The target was ParE from Pseudomonadota, annotated as a plasmid stabilization protein. The site was a patch where helices lie alongside a strand, and the binder was a 124-residue nanobody (VHH). Every structure and binding effect here came from computational prediction, not from measurement.

Target sequence: MTETSWRIRLGAEAERDFLRILQYTAETFGPRQTAIYKATLMDALAELTQGPNVAGSRARDEILPGVRTLHLARRGRRGRHFIMYRAAEGKVVEVLRILHDAMDLARHIPPDIG

Starting nanobody: DVQLVESGGGLVQPGGSLRLSCAASGFAFSIYAMGWFRQAPGKEREFIGAISRDGGSTYYAVSEKGRFTISRDNSKNTLYLQMNSLRPEDTAVYYCAAEFTFDLRLSAEYVDYWGQGTLVTVSS

Numbering runs sequentially along each chain and follows no antibody scheme. In the starting model, the nanobody's CDR1 lay against ParE's helical residues E15, F18, L19, K38 and M42, and CDR2 also reached M42. CDR3 stretched from R7, I8 and L10 on the target's strand to its helical M42, L45, A46 and T49, with a hydrogen bond to E15 as well. Each round made one replacement in the nanobody and was compared with the parent sequence, meaning the best design up to that point.

Round 1 tried A28L in CDR1. The alanine made a backbone hydrogen bond to ParE E15 and rested against L19. Predicted affinity rose sharply, and the variant became the parent sequence. Leucine kept both interactions and also packed against the target's E15 and F18, so the longer nonpolar side chain probably covered helix surface that a methyl group could not reach.

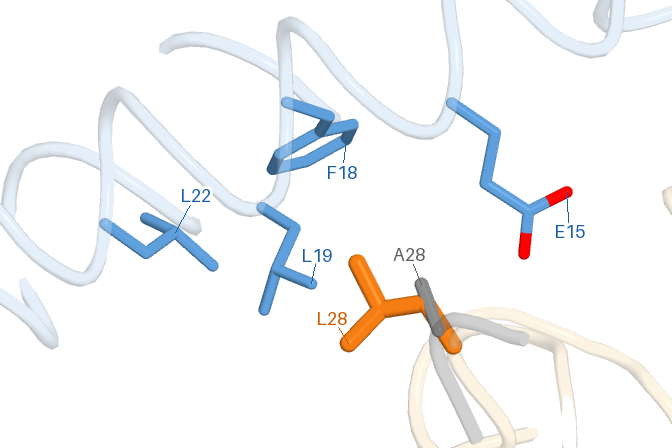
A28L beside ParE E15, F18, L19 and L22, with the old side chain in gray, the new one in orange and the target's residues in blue. Only one of the repeated predictions is pictured each time, with dashes for its possible hydrogen bonds; the description keeps to bonds found in a majority of the models.

In round 2 the replacement was I31L, at a CDR1 isoleucine that sat against ParE F18 and M42. The variant scored far below the parent sequence and was dropped. It could not be placed reliably on the target, so there were no new contacts to interpret. Since the two residues are isomers, the position of the branch may have mattered more than size or hydrophobicity.

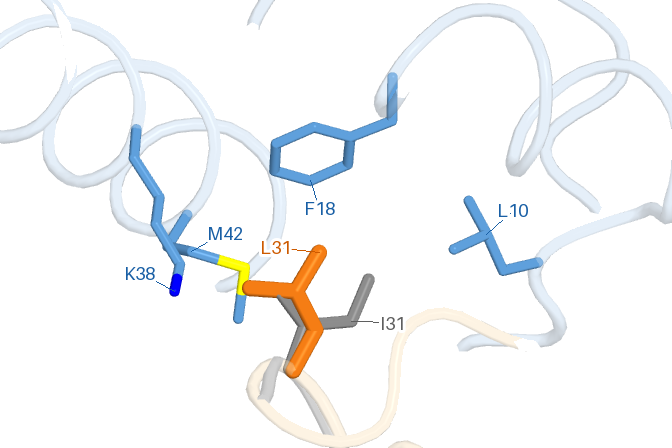
I31L, with the variant laid onto the earlier design's pose, near ParE L10, F18, K38 and M42.

Round 3 tested L28N, changing the leucine that contacted ParE E15, F18 and L19. This was predicted to be harmful, and leucine stayed. Asparagine retained the backbone hydrogen bond and the L19 contact and added a hydrogen bond to the backbone of E15, but it no longer packed against E15 or F18. The extra polar interaction apparently did not repay the lost packing.

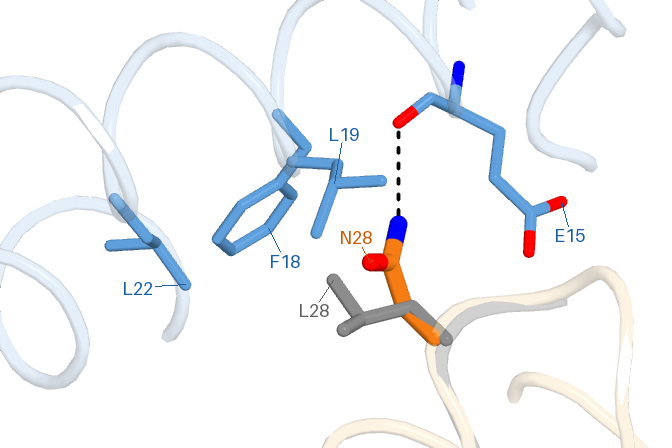
L28N shown with ParE E15, F18, L19 and L22.

Round 4 moved to CDR2 with D54N, where the aspartate had no consistent contact with ParE. Predicted affinity was essentially unchanged, and the parent sequence was kept. Asparagine found no lasting partner either, which suggested that the charge at this position mattered little to the interface.

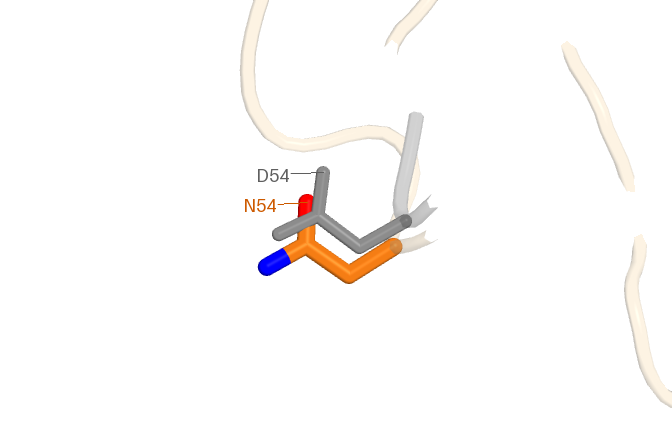
D54N, with no target residue near enough to be drawn.

Y32I followed in round 5. This CDR1 tyrosine both hydrogen-bonded to ParE E15 and lay against it. The replacement was predicted to destabilize the complex severely and was not kept. No trustworthy binding arrangement emerged, leaving the cause uncertain. Isoleucine has neither a hydroxyl to offer a carboxylate nor the reach of a ring, so loss of the E15 interaction was a reasonable guess.

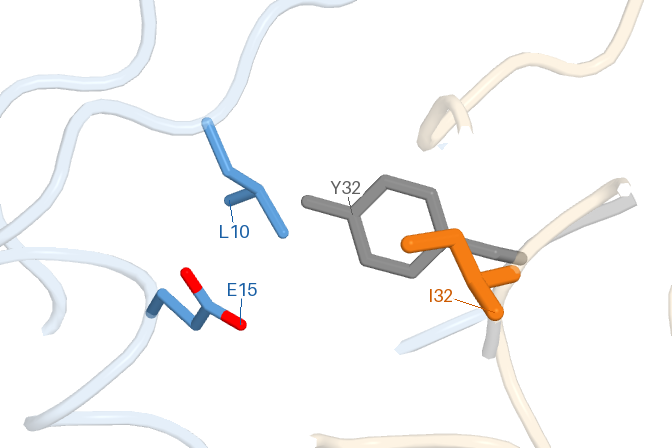
Y32I next to ParE L10 and E15.

Round 6 made the replacement L28V, at the leucine lying across ParE E15, F18 and L19. Predicted affinity fell, so the parent sequence stood. Valine held the backbone hydrogen bond to E15 but packed only against L19, much as alanine had. In this model it seemed too short to cover the same stretch of helix.

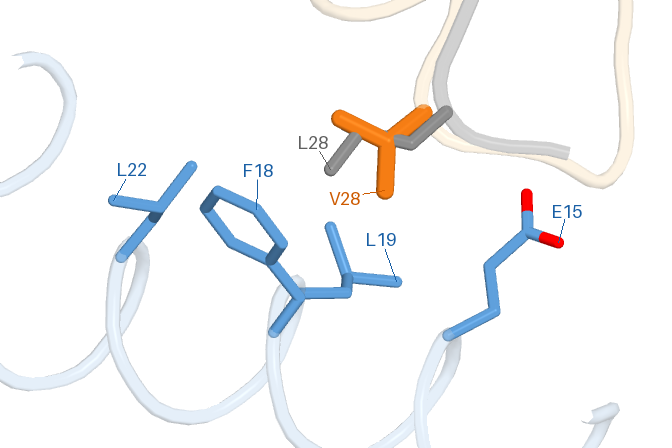
L28V alongside ParE E15, F18, L19 and L22.

Round 7 turned to CDR3 with Y110E, where the tyrosine leaned on ParE R7. The variant scored below the parent sequence and was set aside. Glutamate still touched R7 and even formed a salt bridge with it, so the contacts did not explain the result. One possibility was that the ion pair gave back less than it cost to pull water away from the two charges.

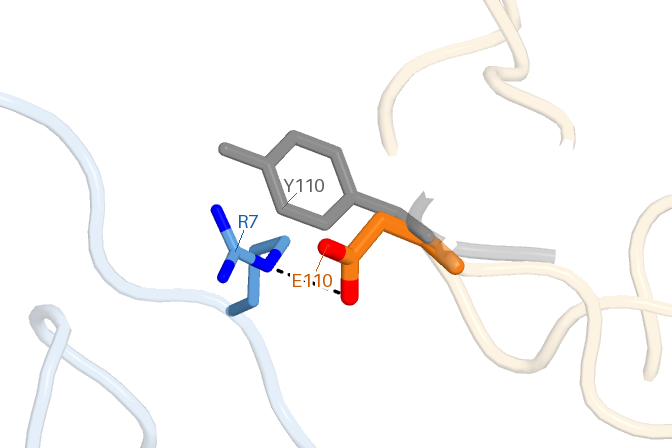
Y110E with ParE R7.

In round 8, R53Y changed a CDR2 arginine that rested on ParE M42. Predicted affinity was much higher, and this variant, which also carried L28, became the parent sequence. Tyrosine packed against both K38 and M42 of the target. Nearby, the nanobody's I31 gained contact with K38 and S30 recovered a backbone hydrogen bond to it, while F102 lost contact with target T49. An aromatic ring plausibly suited the methionine and the hydrocarbon stem of the lysine, and removing a positive charge near K38 may have helped too.

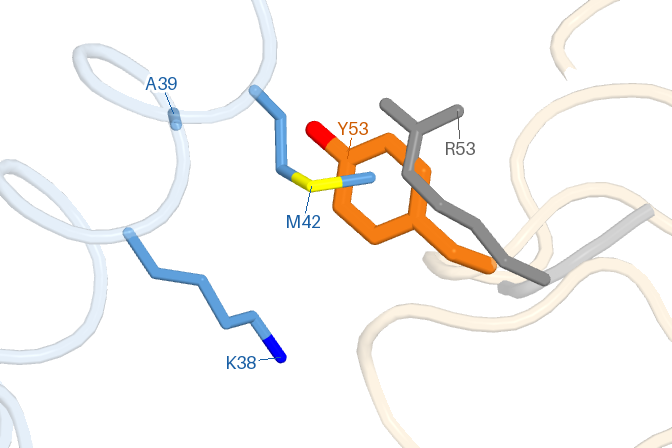
R53Y near ParE K38, A39 and M42.

Round 9 tried Y53V at the same position, where the ring contacted ParE K38 and M42. It was predicted to destabilize the complex, and tyrosine was retained. Valine only grazed M42, although the nanobody's F102 regained target T49. Being uncharged and nonpolar was evidently insufficient here, and the side chain probably also needed length and a broad face.

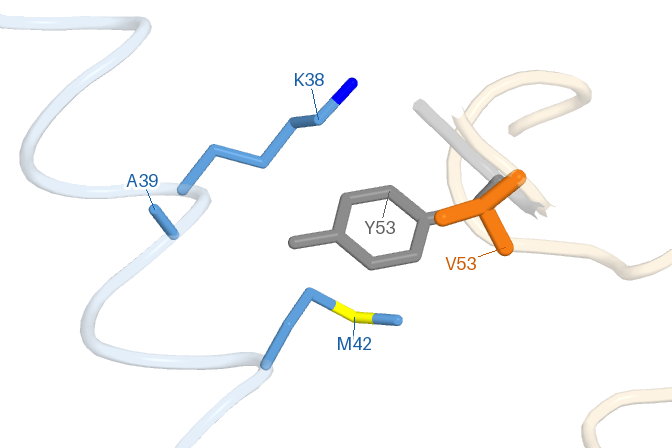
Y53V shown with ParE K38, A39 and M42.

Round 10 introduced A108E at a CDR3 alanine with no persistent partner on the target. The replacement was predicted to be harmless, but it offered no gain and was not adopted. Glutamate likewise made no stable contact, and its charge presumably remained in solvent.

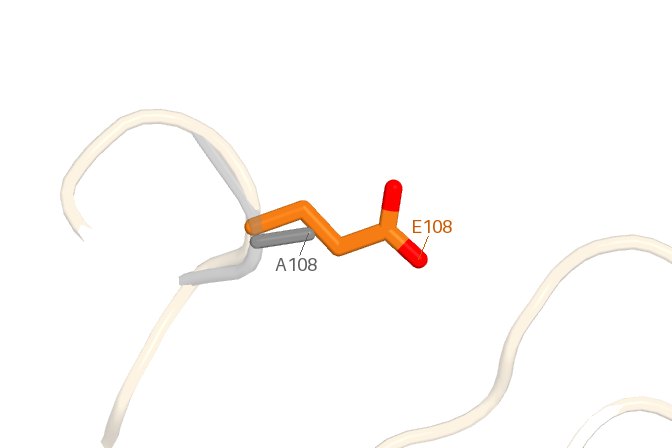
A108E, with no ParE residue close enough to appear.

For round 11 the replacement was F100G. This CDR3 phenylalanine lay against I8 and L10 on the ParE strand and M42 on a helix. Predicted affinity fell steeply, and the variant was discarded. Glycine merely brushed target I8 and R9, and the nanobody's I31 lost its K38 contact. Binder E99 gained a salt bridge to target R7, and binder F102 picked up I8 and T49, but these apparently could not substitute for a ring filling the hydrophobic space between strand and helix.

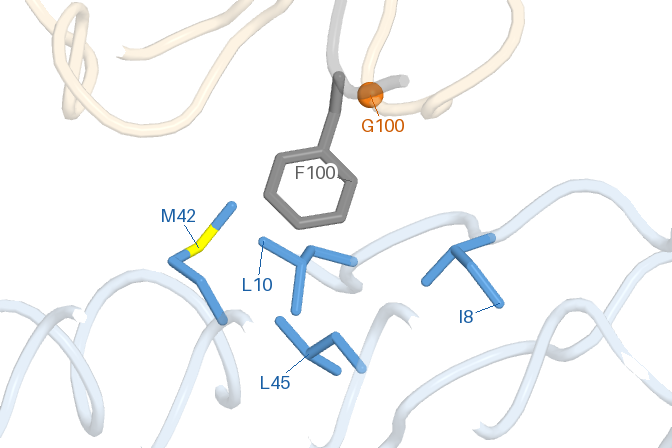
F100G among ParE I8, L10, M42 and L45.

Round 12 applied L28V to the parent sequence that now carried Y53, in which the leucine still contacted ParE E15, F18 and L19. The variant scored about level with it, and leucine was kept. Valine preserved the backbone hydrogen bond and packed against E15 as well as L19, which it had not managed in round 6. That may explain the milder result, and it suggested that reaching F18 from this position was not always necessary.

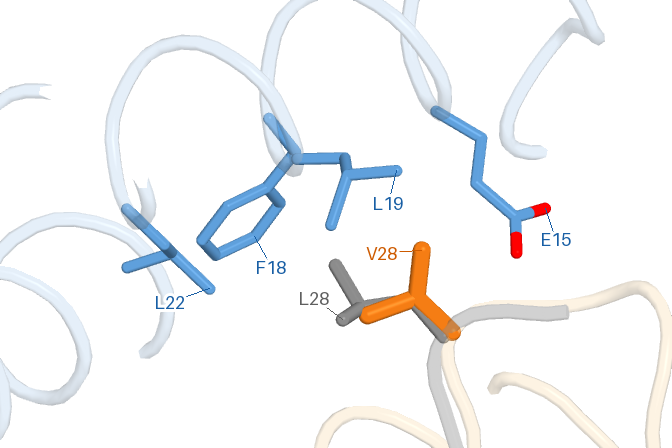
L28V in close-up with ParE E15, F18, L19 and L22.

Round 13 tested Y110D, at the tyrosine resting against ParE R7. Predicted affinity hardly moved, and the parent sequence remained. Aspartate made only glancing contact with R7, so the ring's packing there seemed to contribute little. The contacts did not reveal why glutamate had fared worse, and the two acids had been tried in different backgrounds.

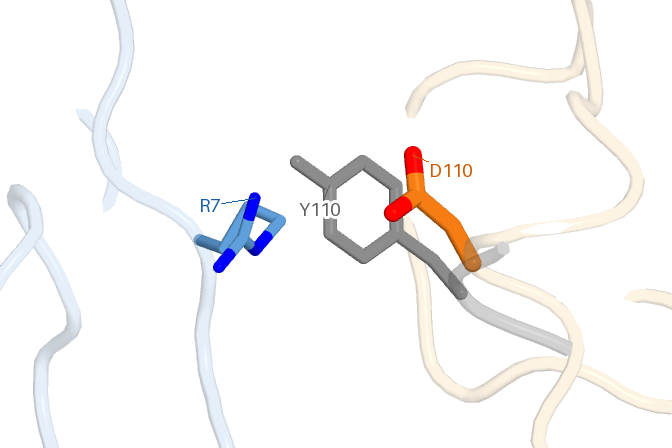
Y110D beside ParE R7.

In round 14, F27R replaced a CDR1 phenylalanine that only skimmed ParE E15. The change was predicted to be harmful and was not carried forward. Arginine reached target L19 and Q23, but the nanobody's L28 lost its backbone hydrogen bond to E15 and its contact with F18, and Y32 stopped packing against E15. The phenylalanine may therefore have supported the shape of the loop, positioning its neighbors while making little contact itself.

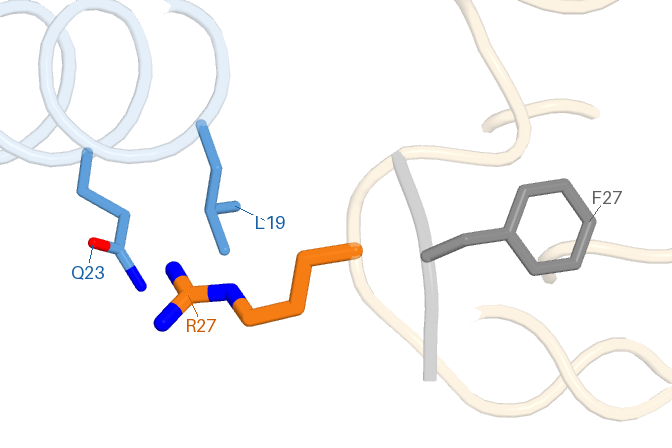
F27R, with the old binder laid onto the new pose, near ParE L19 and Q23.

Round 15 tried I31G, where the isoleucine now touched ParE F18, K38 and M42. Predicted affinity was lower, and isoleucine stayed. Glycine scarcely reached K38 and M42, and the nanobody's Y53 also lost its K38 contact. Binder F102 regained target T49 and binder Y113 hydrogen-bonded to E15, but the missing nonpolar side chain and a more flexible loop probably outweighed those additions.

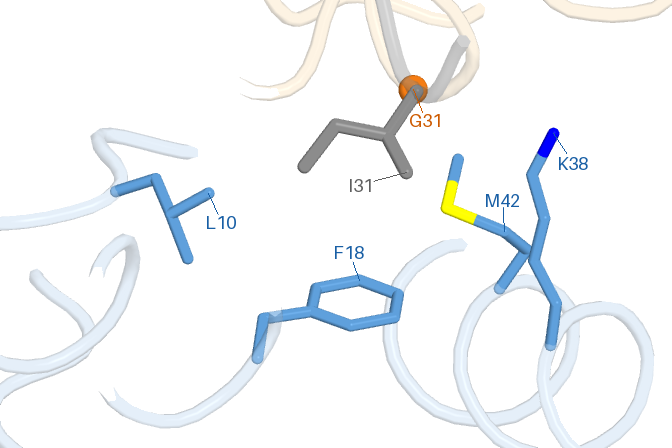
I31G shown with ParE L10, F18, K38 and M42.

S30G was the replacement in round 16. This CDR1 serine hydrogen-bonded to ParE K38 through both its backbone and its side chain. The variant scored about the same as the parent sequence, which was retained. Glycine kept the backbone bond, while the hydroxyl's bond and the contact between binder I31 and K38 disappeared. Neither seemed to be worth much, perhaps because water competes well for a lysine's charged tip.

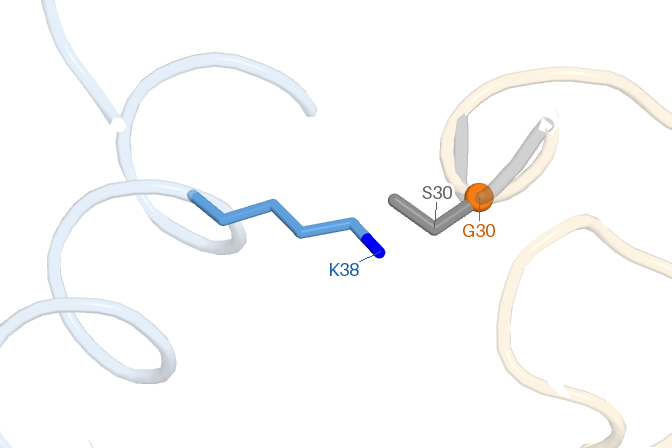
S30G next to ParE K38.

Round 17 tested Y110N, again at the tyrosine lying against ParE R7. It was predicted to be harmless without being helpful, so tyrosine remained. Asparagine also packed against R7, consistent with a peripheral position that did not require an aromatic ring.

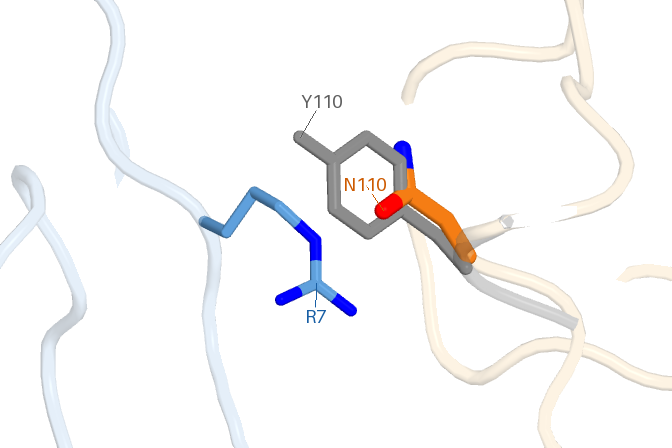
Y110N alongside ParE R7.

The best design overall was the one from round 8, carrying A28L and R53Y. It scored far above the starting nanobody, and its interface was predicted with confidence.

Final nanobody: DVQLVESGGGLVQPGGSLRLSCAASGFLFSIYAMGWFRQAPGKEREFIGAISYDGGSTYYAVSEKGRFTISRDNSKNTLYLQMNSLRPEDTAVYYCAAEFTFDLRLSAEYVDYWGQGTLVTVSS

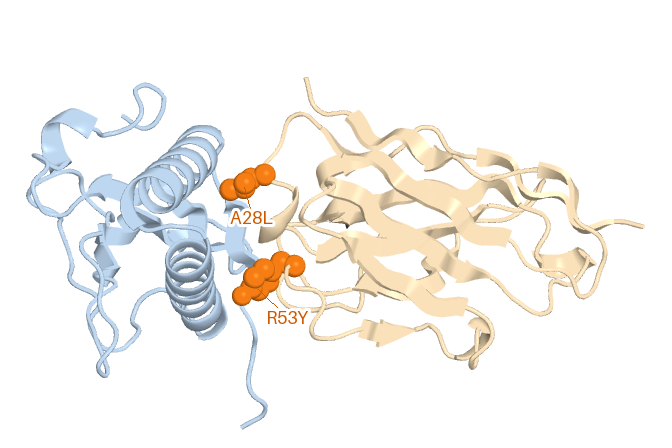
The whole final complex, with ParE in pale blue, the nanobody in pale orange and the side chains changed by A28L and R53Y as orange spheres.

Taken together, the predictions favored well-fitted nonpolar and aromatic side chains across this face of ParE. They favored leucine at binder position 28, over target E15, F18 and L19, with valine matching it only in the Y53 background. At position 31 they preferred isoleucine, against F18, K38 and M42, and at 53 a tyrosine, against K38 and M42. Binder F100 supplied the large ring over target I8, L10 and M42. Binder F102 covered M42, L45 and A46, although its importance was never tested by replacement.

The favored polar contacts centered on target E15, held by the binder's Y32 and the backbone of residue 28, with F27 probably supporting that loop. Binder positions 30, 54 and 108 tolerated the replacements tried, and 110 accepted aspartate or asparagine. The predictions argued against glycine at 31 or 100, leucine at 31, isoleucine at 32, valine or arginine at 53, and arginine at 27. They also disfavored alanine or asparagine at 28 and glutamate at 110, even though the latter two each added a polar interaction.